Engineer: The target is an archaeal protein of the alkyl hydroperoxide reductase/thiol specific antioxidant/Mal allergen family.

Target sequence: MAQISASLIGQRFPAIKGRSLAGDEVTFPDDLSGKVTLVVVAMERSAQPRVDSWISPFRDAFAGLDGYAWYEVPVIDRKIGFFLSGMIDAGMRAGIPPAVHGSVVTVYGNTRGIMNALGIADHSTASAFLLDQEGVVRLRGEGYGGEEAIREMVAAARRLAGE

Starting minibinder: MNIEKLIKILEKGLEEDNPSANKEFQEAWETDEDMSKKTRKKIFEKLLKAAEKALEEYGEDLDYRILIKAILKVLKKAVA

Computed backbone of the complex, before any changes:
């Protein structure tokens, strides 16, 4: 009988450090304090449509409102990053509008270790985490954000911010 | 021509056992003006795939020498 890792719901998001495409260092969850935040993690470029399925509707719902944030977090193995990080980051900057650069935070680290810490079993998917103002995971989703999952995520975010 | 410069940088890195070759390599790539955007994208995708394959194959045993050799194989094929 196989046991799946805990979902993290009710626990603080693990400490993970990255750098945004705008050049800022971002440490999850501490730098998110005071905001209801959507964090979508992916390890493969092919997961981008799944990432977008969560990020786009969340951003559309909350852009321009105080108290909300969202991040796409590509996780790349640090050995690959040792030689290719400049190329990877430059490619992303060239393909992503500058206004969005602050919301894309690349993490060069131990991909297996990060997957384990986040309870991610499938390397090929996108994993969405809704964090409250203290960085505690309140909701999560995997794969594509369907209409119902997105509605639930947005509604939960509104409740957290209203409290 | 600039691919040949990239090859020289990496070969020197292997000969000298010098991990600083990564910085020279990335700088040479970033300052290259000879390749079109389309060509650069194609080569970069092959480099990334080769690096990812090396990581899959070697796991924790992957070191910079193995990675440089994988990258060189792509670059040498590109100039041939």
């Amino acid at each position: 009988m196989a046991q799946i890792s805990a979902s993290l719901i009710g626990q603080r998001f693990p400490a993970i450090k990255g750098r945004s495409l705008a050049g800022d260092e971002v440490t999850f969850p501490d730098d998110l304090s005071g905001k209801v935040t959507l964090v979508v993690v992916a390890m493969e470029r092919s997961a981008q449509p799944r990432v977008d399925s969560w990020i786009s509707p969340f951003r559309d719902a909350f852009a321009g409102l105080d108290g909300y944030a969202w991040y796409e977090v590509p996780v790349i193995d640090r050995k690959i990053g040792f030689f290719l990080s400049g190329m990877i980051d430059a490619g992303m900057r060239a393909g992503i509008p500058p206004a969005v650069h602050g919301s894309v935070v690349t993490v060069y680290g131990n991909t297996r270790g990060i997957m384990n810490a986040l309870g991610i079993a499938d390397h090929s998917t996108a994993s969405a985490f809704l964090l409250d103002q203290e960085g505690v995971v309140r909701l999560r989703g995997e794969g594509y954000g369907g209409e119902e999952a997105i509605r639930e995520m947005v509604a939960a975010a509104r409740r957290l911010a209203g409290e | 021509m600039n691919i040949e410069k990239l090859i020289k940088i990496l070969e020197k890195g292997l000969e000298e056992d010098n991990p600083s070759a990564n910085k020279e390599f990335q700088e040479a790539w970033e300052t290259d003006e000879d390749m079109s955007k389309k060509t650069r994208k194609k080569i970069f995708e092959k480099l990334l795939k080769a690096a990812e394959k090396a990581l899959e194959e070697y796991g924790e045993d992957l070191d910079y020498r193995i990675l440089i050799k994988a990258i060189l194989k792509v670059l040498k094929k590109a100039v041939a």

Analyst: Every structure here is modelled, and every verdict on binding is a prediction drawn from those models, not a measurement.

Engineer: What does Asn22Leu/Lys23Phe/Lys41Gln do to the starting binder?

Analyst: It gives a better predicted binder, which becomes the reference for further mutations. In the binder's second helix, Leu22 keeps the contact with target Phe83 but gives up asparagine's hydrogen bond to the Phe82 backbone. Neither lysine had a steady partner, whereas Phe23 lies against both target phenylalanines and Gln41, in the third helix, hydrogen-bonds to the backbone of target Gly91. Any of the three may contribute.

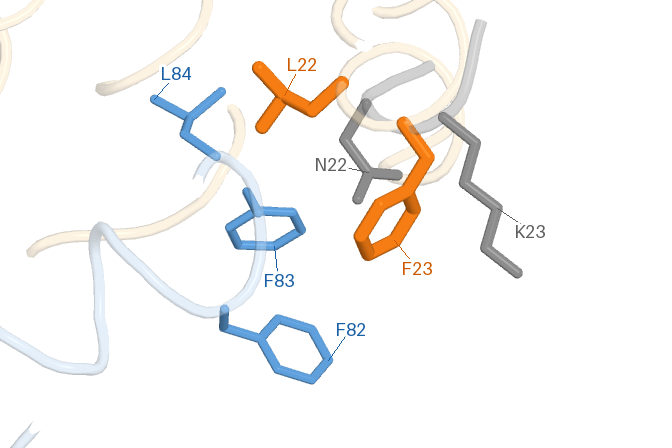
Asn22Leu/Lys23Phe, with the old binder overlaid on the new pose, old side chains in gray, new ones in orange, and target Phe82, Phe83 and Leu84 in blue. Throughout, dashed lines are the polar contacts of just the one model drawn; the description keeps to bonds found in a majority of the models.

Engineer: What about Glu45Lys/Leu55Met, in the third helix?

Analyst: That is predicted to diminish binding sharply, so the reference stays. Glu45 had a salt bridge with target Arg45, and Leu55 rested against target Asp77 and Ile80. The variant cannot be placed reliably, leaving the cause unclear.

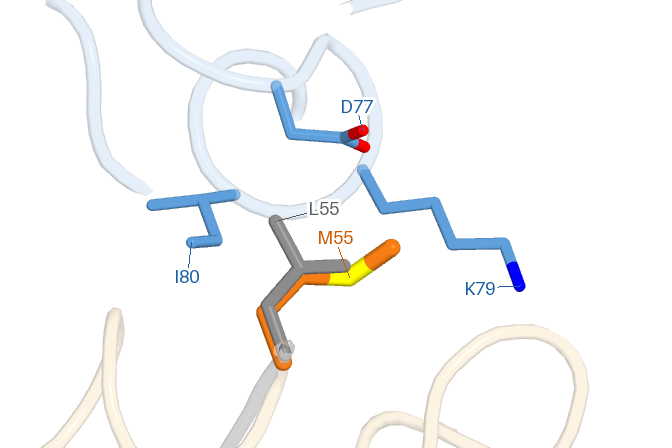
Leu55Met beside target Asp77, Lys79 and Ile80.

Engineer: And Leu22Val alone?

Analyst: It is a far poorer predicted binder and is dropped. Leucine touched target Phe83; with valine, no dependable arrangement emerges. Valine branches close to the backbone and may sit badly in this helix.

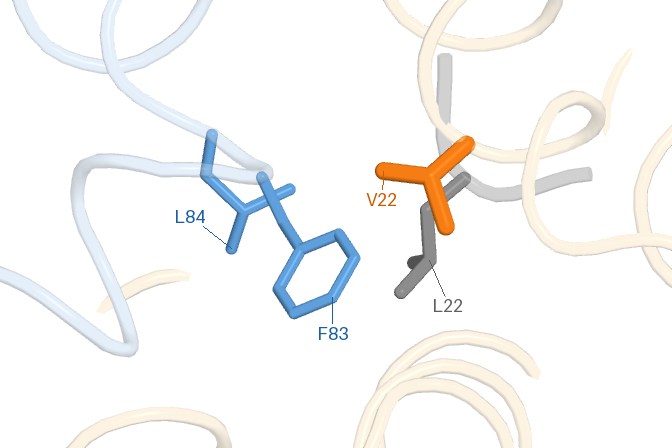
Leu22Val near target Phe83 and Leu84.

Engineer: How does Glu45Ser/Glu52Lys fare?

Analyst: Predicted binding diminishes greatly, and the reference holds. These third-helix glutamates met target Arg45 and Glu44, respectively. The new complex is too uncertain to show which replacement matters.

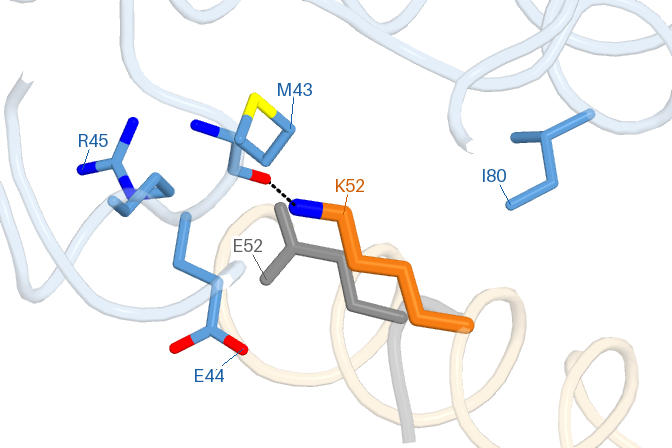
Glu52Lys with target Met43, Glu44, Arg45 and Ile80.

Engineer: The next step is Leu55Gln.

Analyst: It is predicted to boost binding and joins the reference. Leucine leaned on target Asp77 and Ile80. Glutamine leaves Ile80 but hydrogen-bonds to Asp77, suggesting that an amide suits this carboxylate better than a hydrocarbon does.

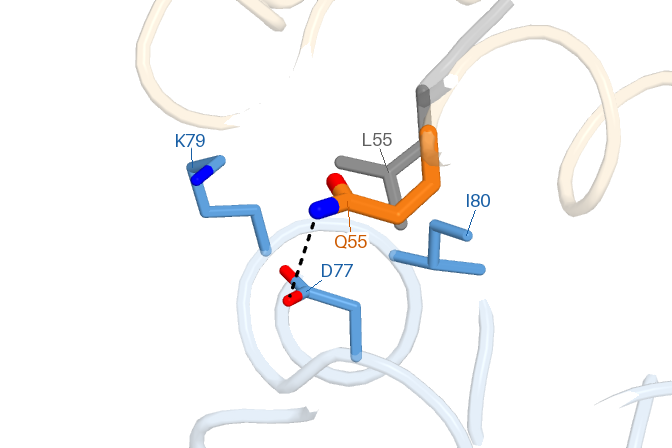
Leu55Gln beside target Asp77, Lys79 and Ile80.

Engineer: What comes of Glu30Leu/Leu48Gln/Leu62Arg?

Analyst: A poorer predicted binder, which is set aside. In the second helix, Leu30 trades a hydrogen bond to the target's Met87 backbone for contact with Gly86. In the third, Gln48 hydrogen-bonds to target Arg45 but loses Ile88, while the loop's Arg62 loses target Lys79. Binder Leu47 also leaves target Met87. Reduced nonpolar packing or repulsion from Lys79 could be responsible.

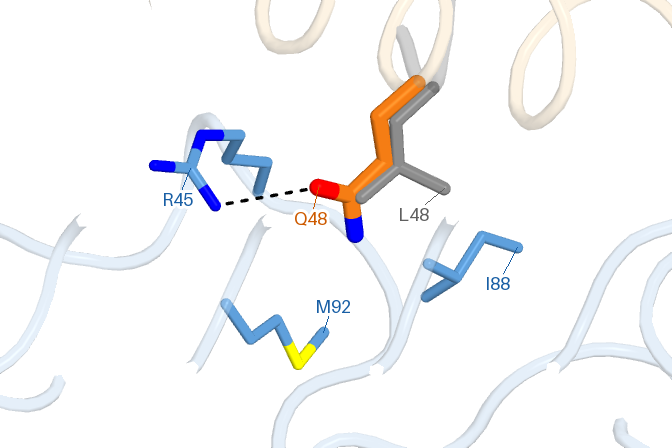
Leu48Gln with target Arg45, Ile88 and Met92.

Engineer: What happens with Gln41Ala?

Analyst: It is predicted to diminish binding severely, so glutamine stays. Alanine's methyl group cannot hydrogen-bond to target Gly91. That bond appears important, since a new contact between binder Leu62 and target Ile80 does not compensate.

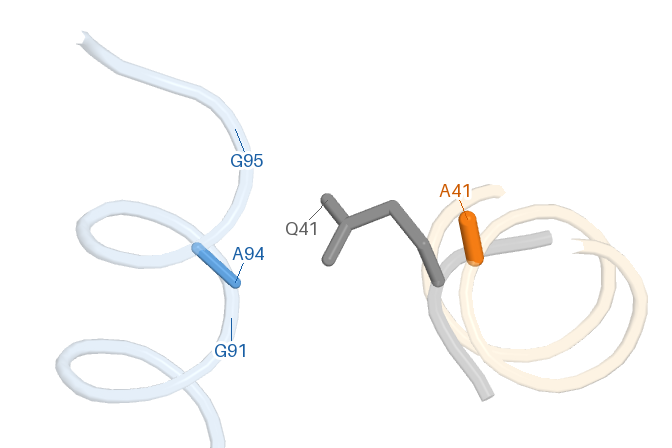
Gln41Ala near target Gly91, Ala94 and Gly95.

Engineer: And Leu22Val/Gln41Thr/Leu47Phe?

Analyst: This is a much poorer predicted binder and is discarded. The replaced residues met target Phe83, Gly91 and Met87, respectively, and the variant has no trustworthy placement. Leu22Val was damaging alone, so the other two cannot be judged.

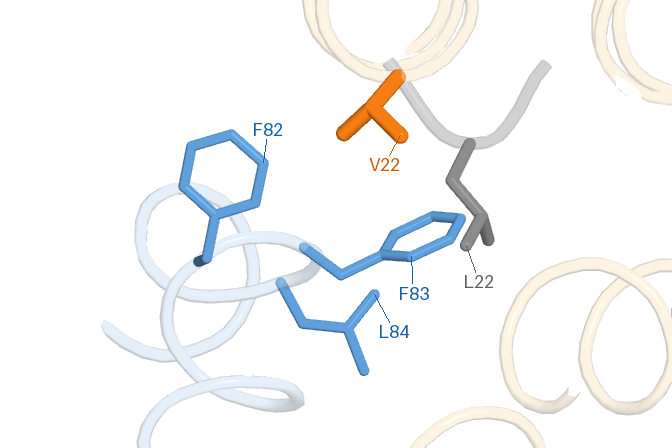
Leu22Val with target Phe82, Phe83 and Leu84.

Engineer: What does Gln41Asp do?

Analyst: Predicted binding diminishes steeply, leaving the reference unchanged. The bond to target Gly91 disappears, and binder Leu47 loses target Met87, although binder Leu62 gains Ile80. Aspartate is shorter than glutamine and lacks its hydrogen-bond donor, which probably keeps it from engaging that backbone.

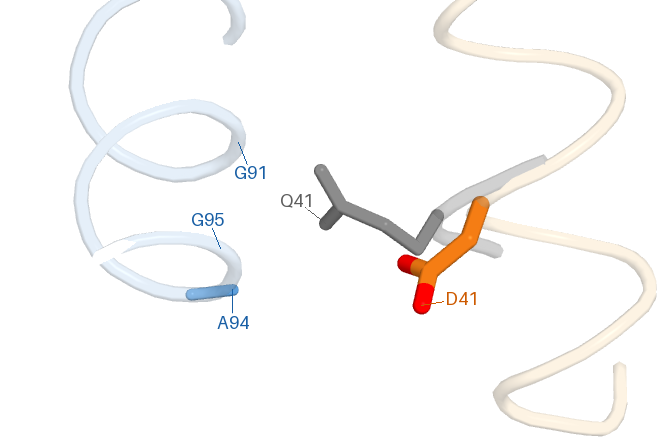
Gln41Asp near target Gly91, Ala94 and Gly95.

Engineer: How about Glu56His, in the third helix?

Analyst: It makes a better predicted binder, the new reference. Glutamate touched target His123 but sat near the similarly charged Glu44. Histidine touches both and hydrogen-bonds to the target's Met43 backbone, while binder Gln55 and Leu62 pick up target Ile80. Relief of repulsion plausibly helps alongside these contacts.

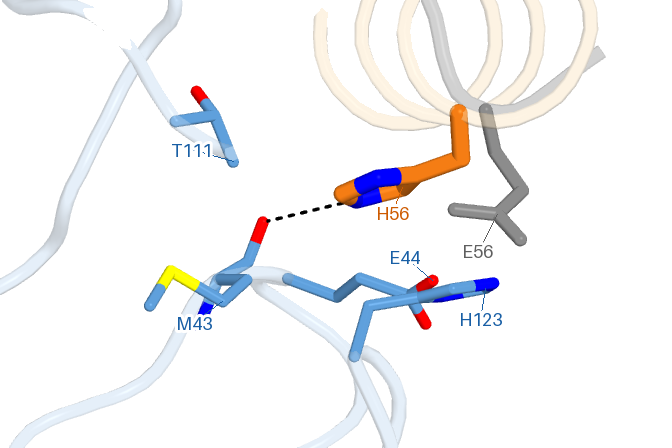
Glu56His among target Met43, Glu44, Thr111 and His123.

Engineer: The next step is Leu22Ala/Phe23Arg/Glu30Gln.

Analyst: That is predicted to diminish binding and is not kept. Ala22 touches target Phe82 and Phe83, but Arg23 loses both rings. Gln30 gives up the bond to target Met87 and only grazes Gly86. Nearby contacts rearrange, with binder Gln26 exchanging a backbone partner, target Phe83, for Gly81. Lost aromatic packing is a possible cause, though it is not isolated.

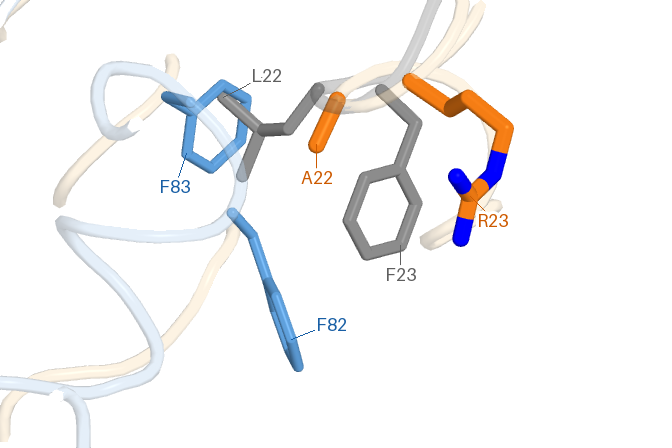
Leu22Ala/Phe23Arg beside target Phe82 and Phe83, with the old binder overlaid on the new pose.

Engineer: What about Glu30Leu/Glu52Ile?

Analyst: The pair is predicted to boost binding, and both enter the reference. Leu30 again swaps the bond to target Met87 for packing against Gly86. Glu52 touched target Glu44 and bonded to the Arg45 backbone, whereas Ile52 just brushes Met43, Glu44 and Ile80. Binder Leu62 also loses Ile80. These contacts do not readily explain the gain, though removing negative charge near Glu44 may help.

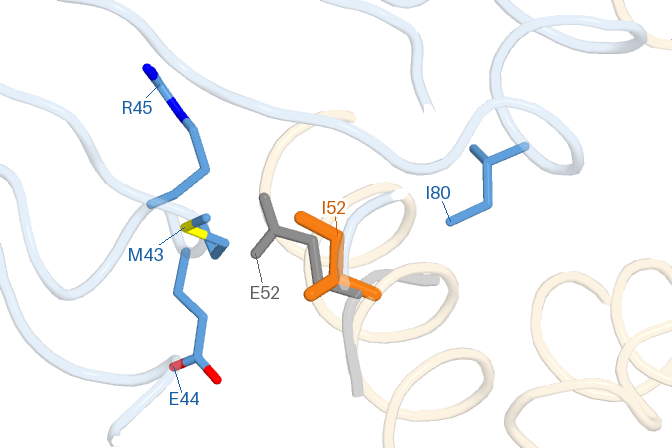
Glu52Ile with target Met43, Glu44, Arg45 and Ile80.

Engineer: And Glu45Asn/Glu60Asp?

Analyst: Predicted binding is about the same, so the reference stands. Asn45 replaces the salt bridge to target Arg45 with a hydrogen bond. Binder loop residue 60 keeps its backbone hydrogen bond with target Lys79, which presumably depends little on side-chain length.

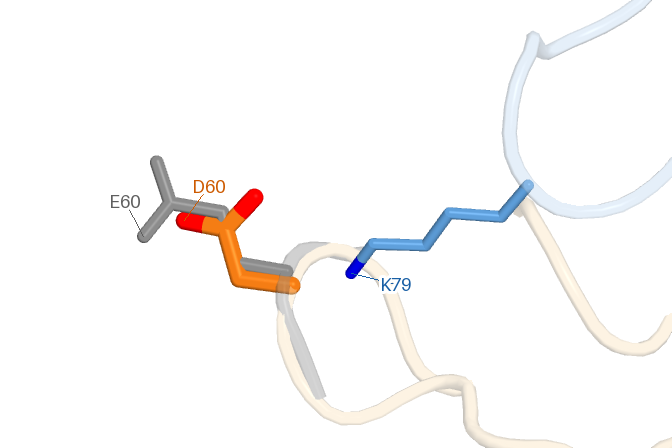
Glu60Asp beside target Lys79.

Engineer: How does Gln41Ala/Phe44Tyr fare?

Analyst: It is a poorer predicted binder and is dropped. In the third helix, Tyr44 retains phenylalanine's contacts with target Met87, Ile88 and Gly91 and adds a hydrogen bond to the Ile88 backbone. Ala41 loses the bond to Gly91, the likelier cause given its effect alone.

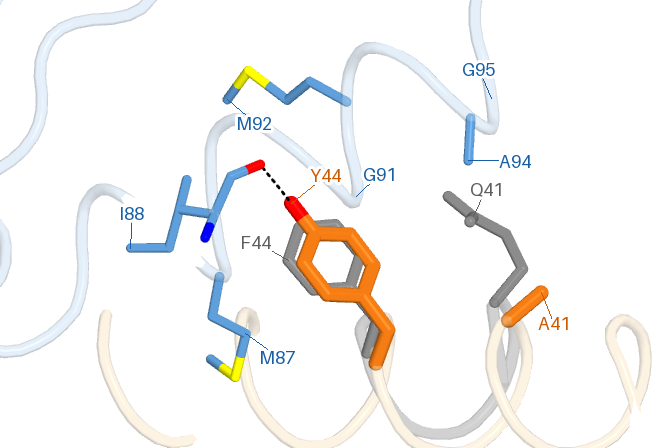
Gln41Ala/Phe44Tyr with target Met87, Ile88, Gly91 and Ala94.

Engineer: What of Glu45Asn/Glu60Asp/Val79Ala?

Analyst: It is a comparable predicted binder and is not adopted. Asn45 now scarcely reaches target Arg45, Asp60 keeps the backbone bond with target Lys79, and binder Leu67 gains target Leu84. Binder position 79, in the fourth helix, has no steady partner with either side chain. The salt bridge looks dispensable.

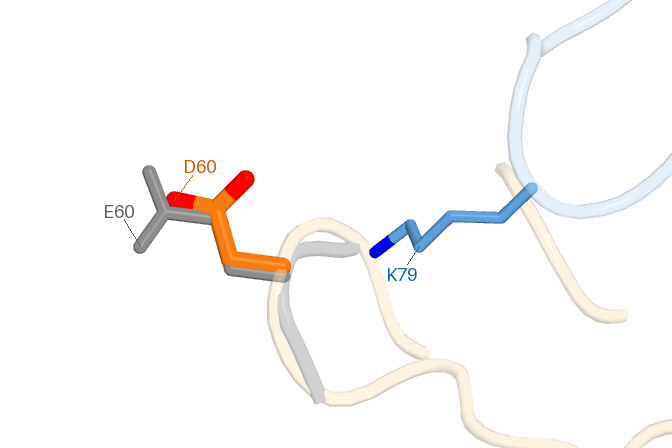
Glu60Asp next to target Lys79.

Engineer: What does Glu45Lys do alone?

Analyst: Predicted binding is roughly unchanged, and the reference remains. Lysine forfeits the salt bridge and rests against target Arg45 despite their like charges. The earlier setback with Glu45Lys/Leu55Met may therefore reflect methionine, the combination or the different reference.

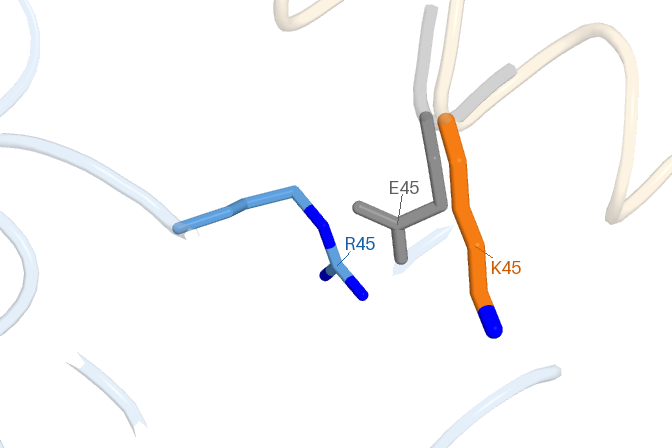
Glu45Lys beside target Arg45.

Engineer: Which design is best overall?

Analyst: The one carrying Asn22Leu/Lys23Phe/Glu30Leu/Lys41Gln/Glu52Ile/Leu55Gln/Glu56His. It is a far better predicted binder than the start, with a confidently modelled interface.

Final sequence: MNIEKLIKILEKGLEEDNPSALFEFQEAWLTDEDMSKKTRQKIFEKLLKAAIKAQHEYGEDLDYRILIKAILKVLKKAVA

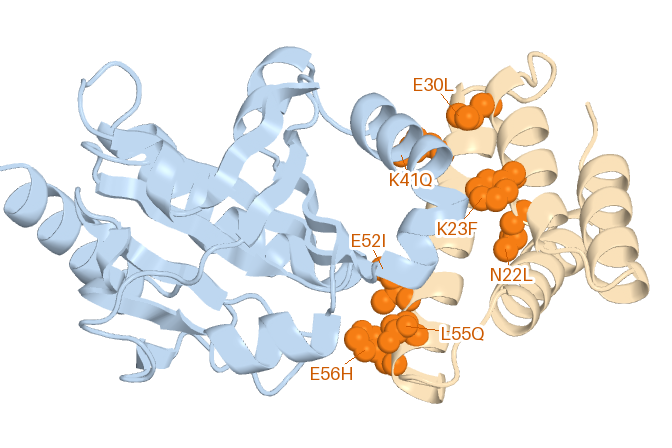
The final complex, with the target pale blue, the binder pale orange and side chains that differ from the start as orange spheres.

Engineer: What does this target want from a binder?

Analyst: The predictions favor nonpolar cover for the target's helical stretch from Ile80 to Ile88. Binder Leu22, Phe23 and Tyr64 meet Phe83, binder Phe25, Trp29 and Phe44 meet Met87, and binder Leu48 meets Ile88. They also favor well-placed amides: Gln26 against that stretch's backbone, Gln55 beside target Asp77, and especially Gln41 reaching target Gly91. Near target Glu44, histidine at 56 is preferred to glutamate, and isoleucine at 52 does well when paired with Leu30.

They disfavor valine at binder position 22 and alanine or aspartate at 41. Polar replacements at 23, 48 and 62 are suspect, but appear only in combinations. Position 45 tolerates asparagine or lysine in the final design, so its salt bridge seems optional.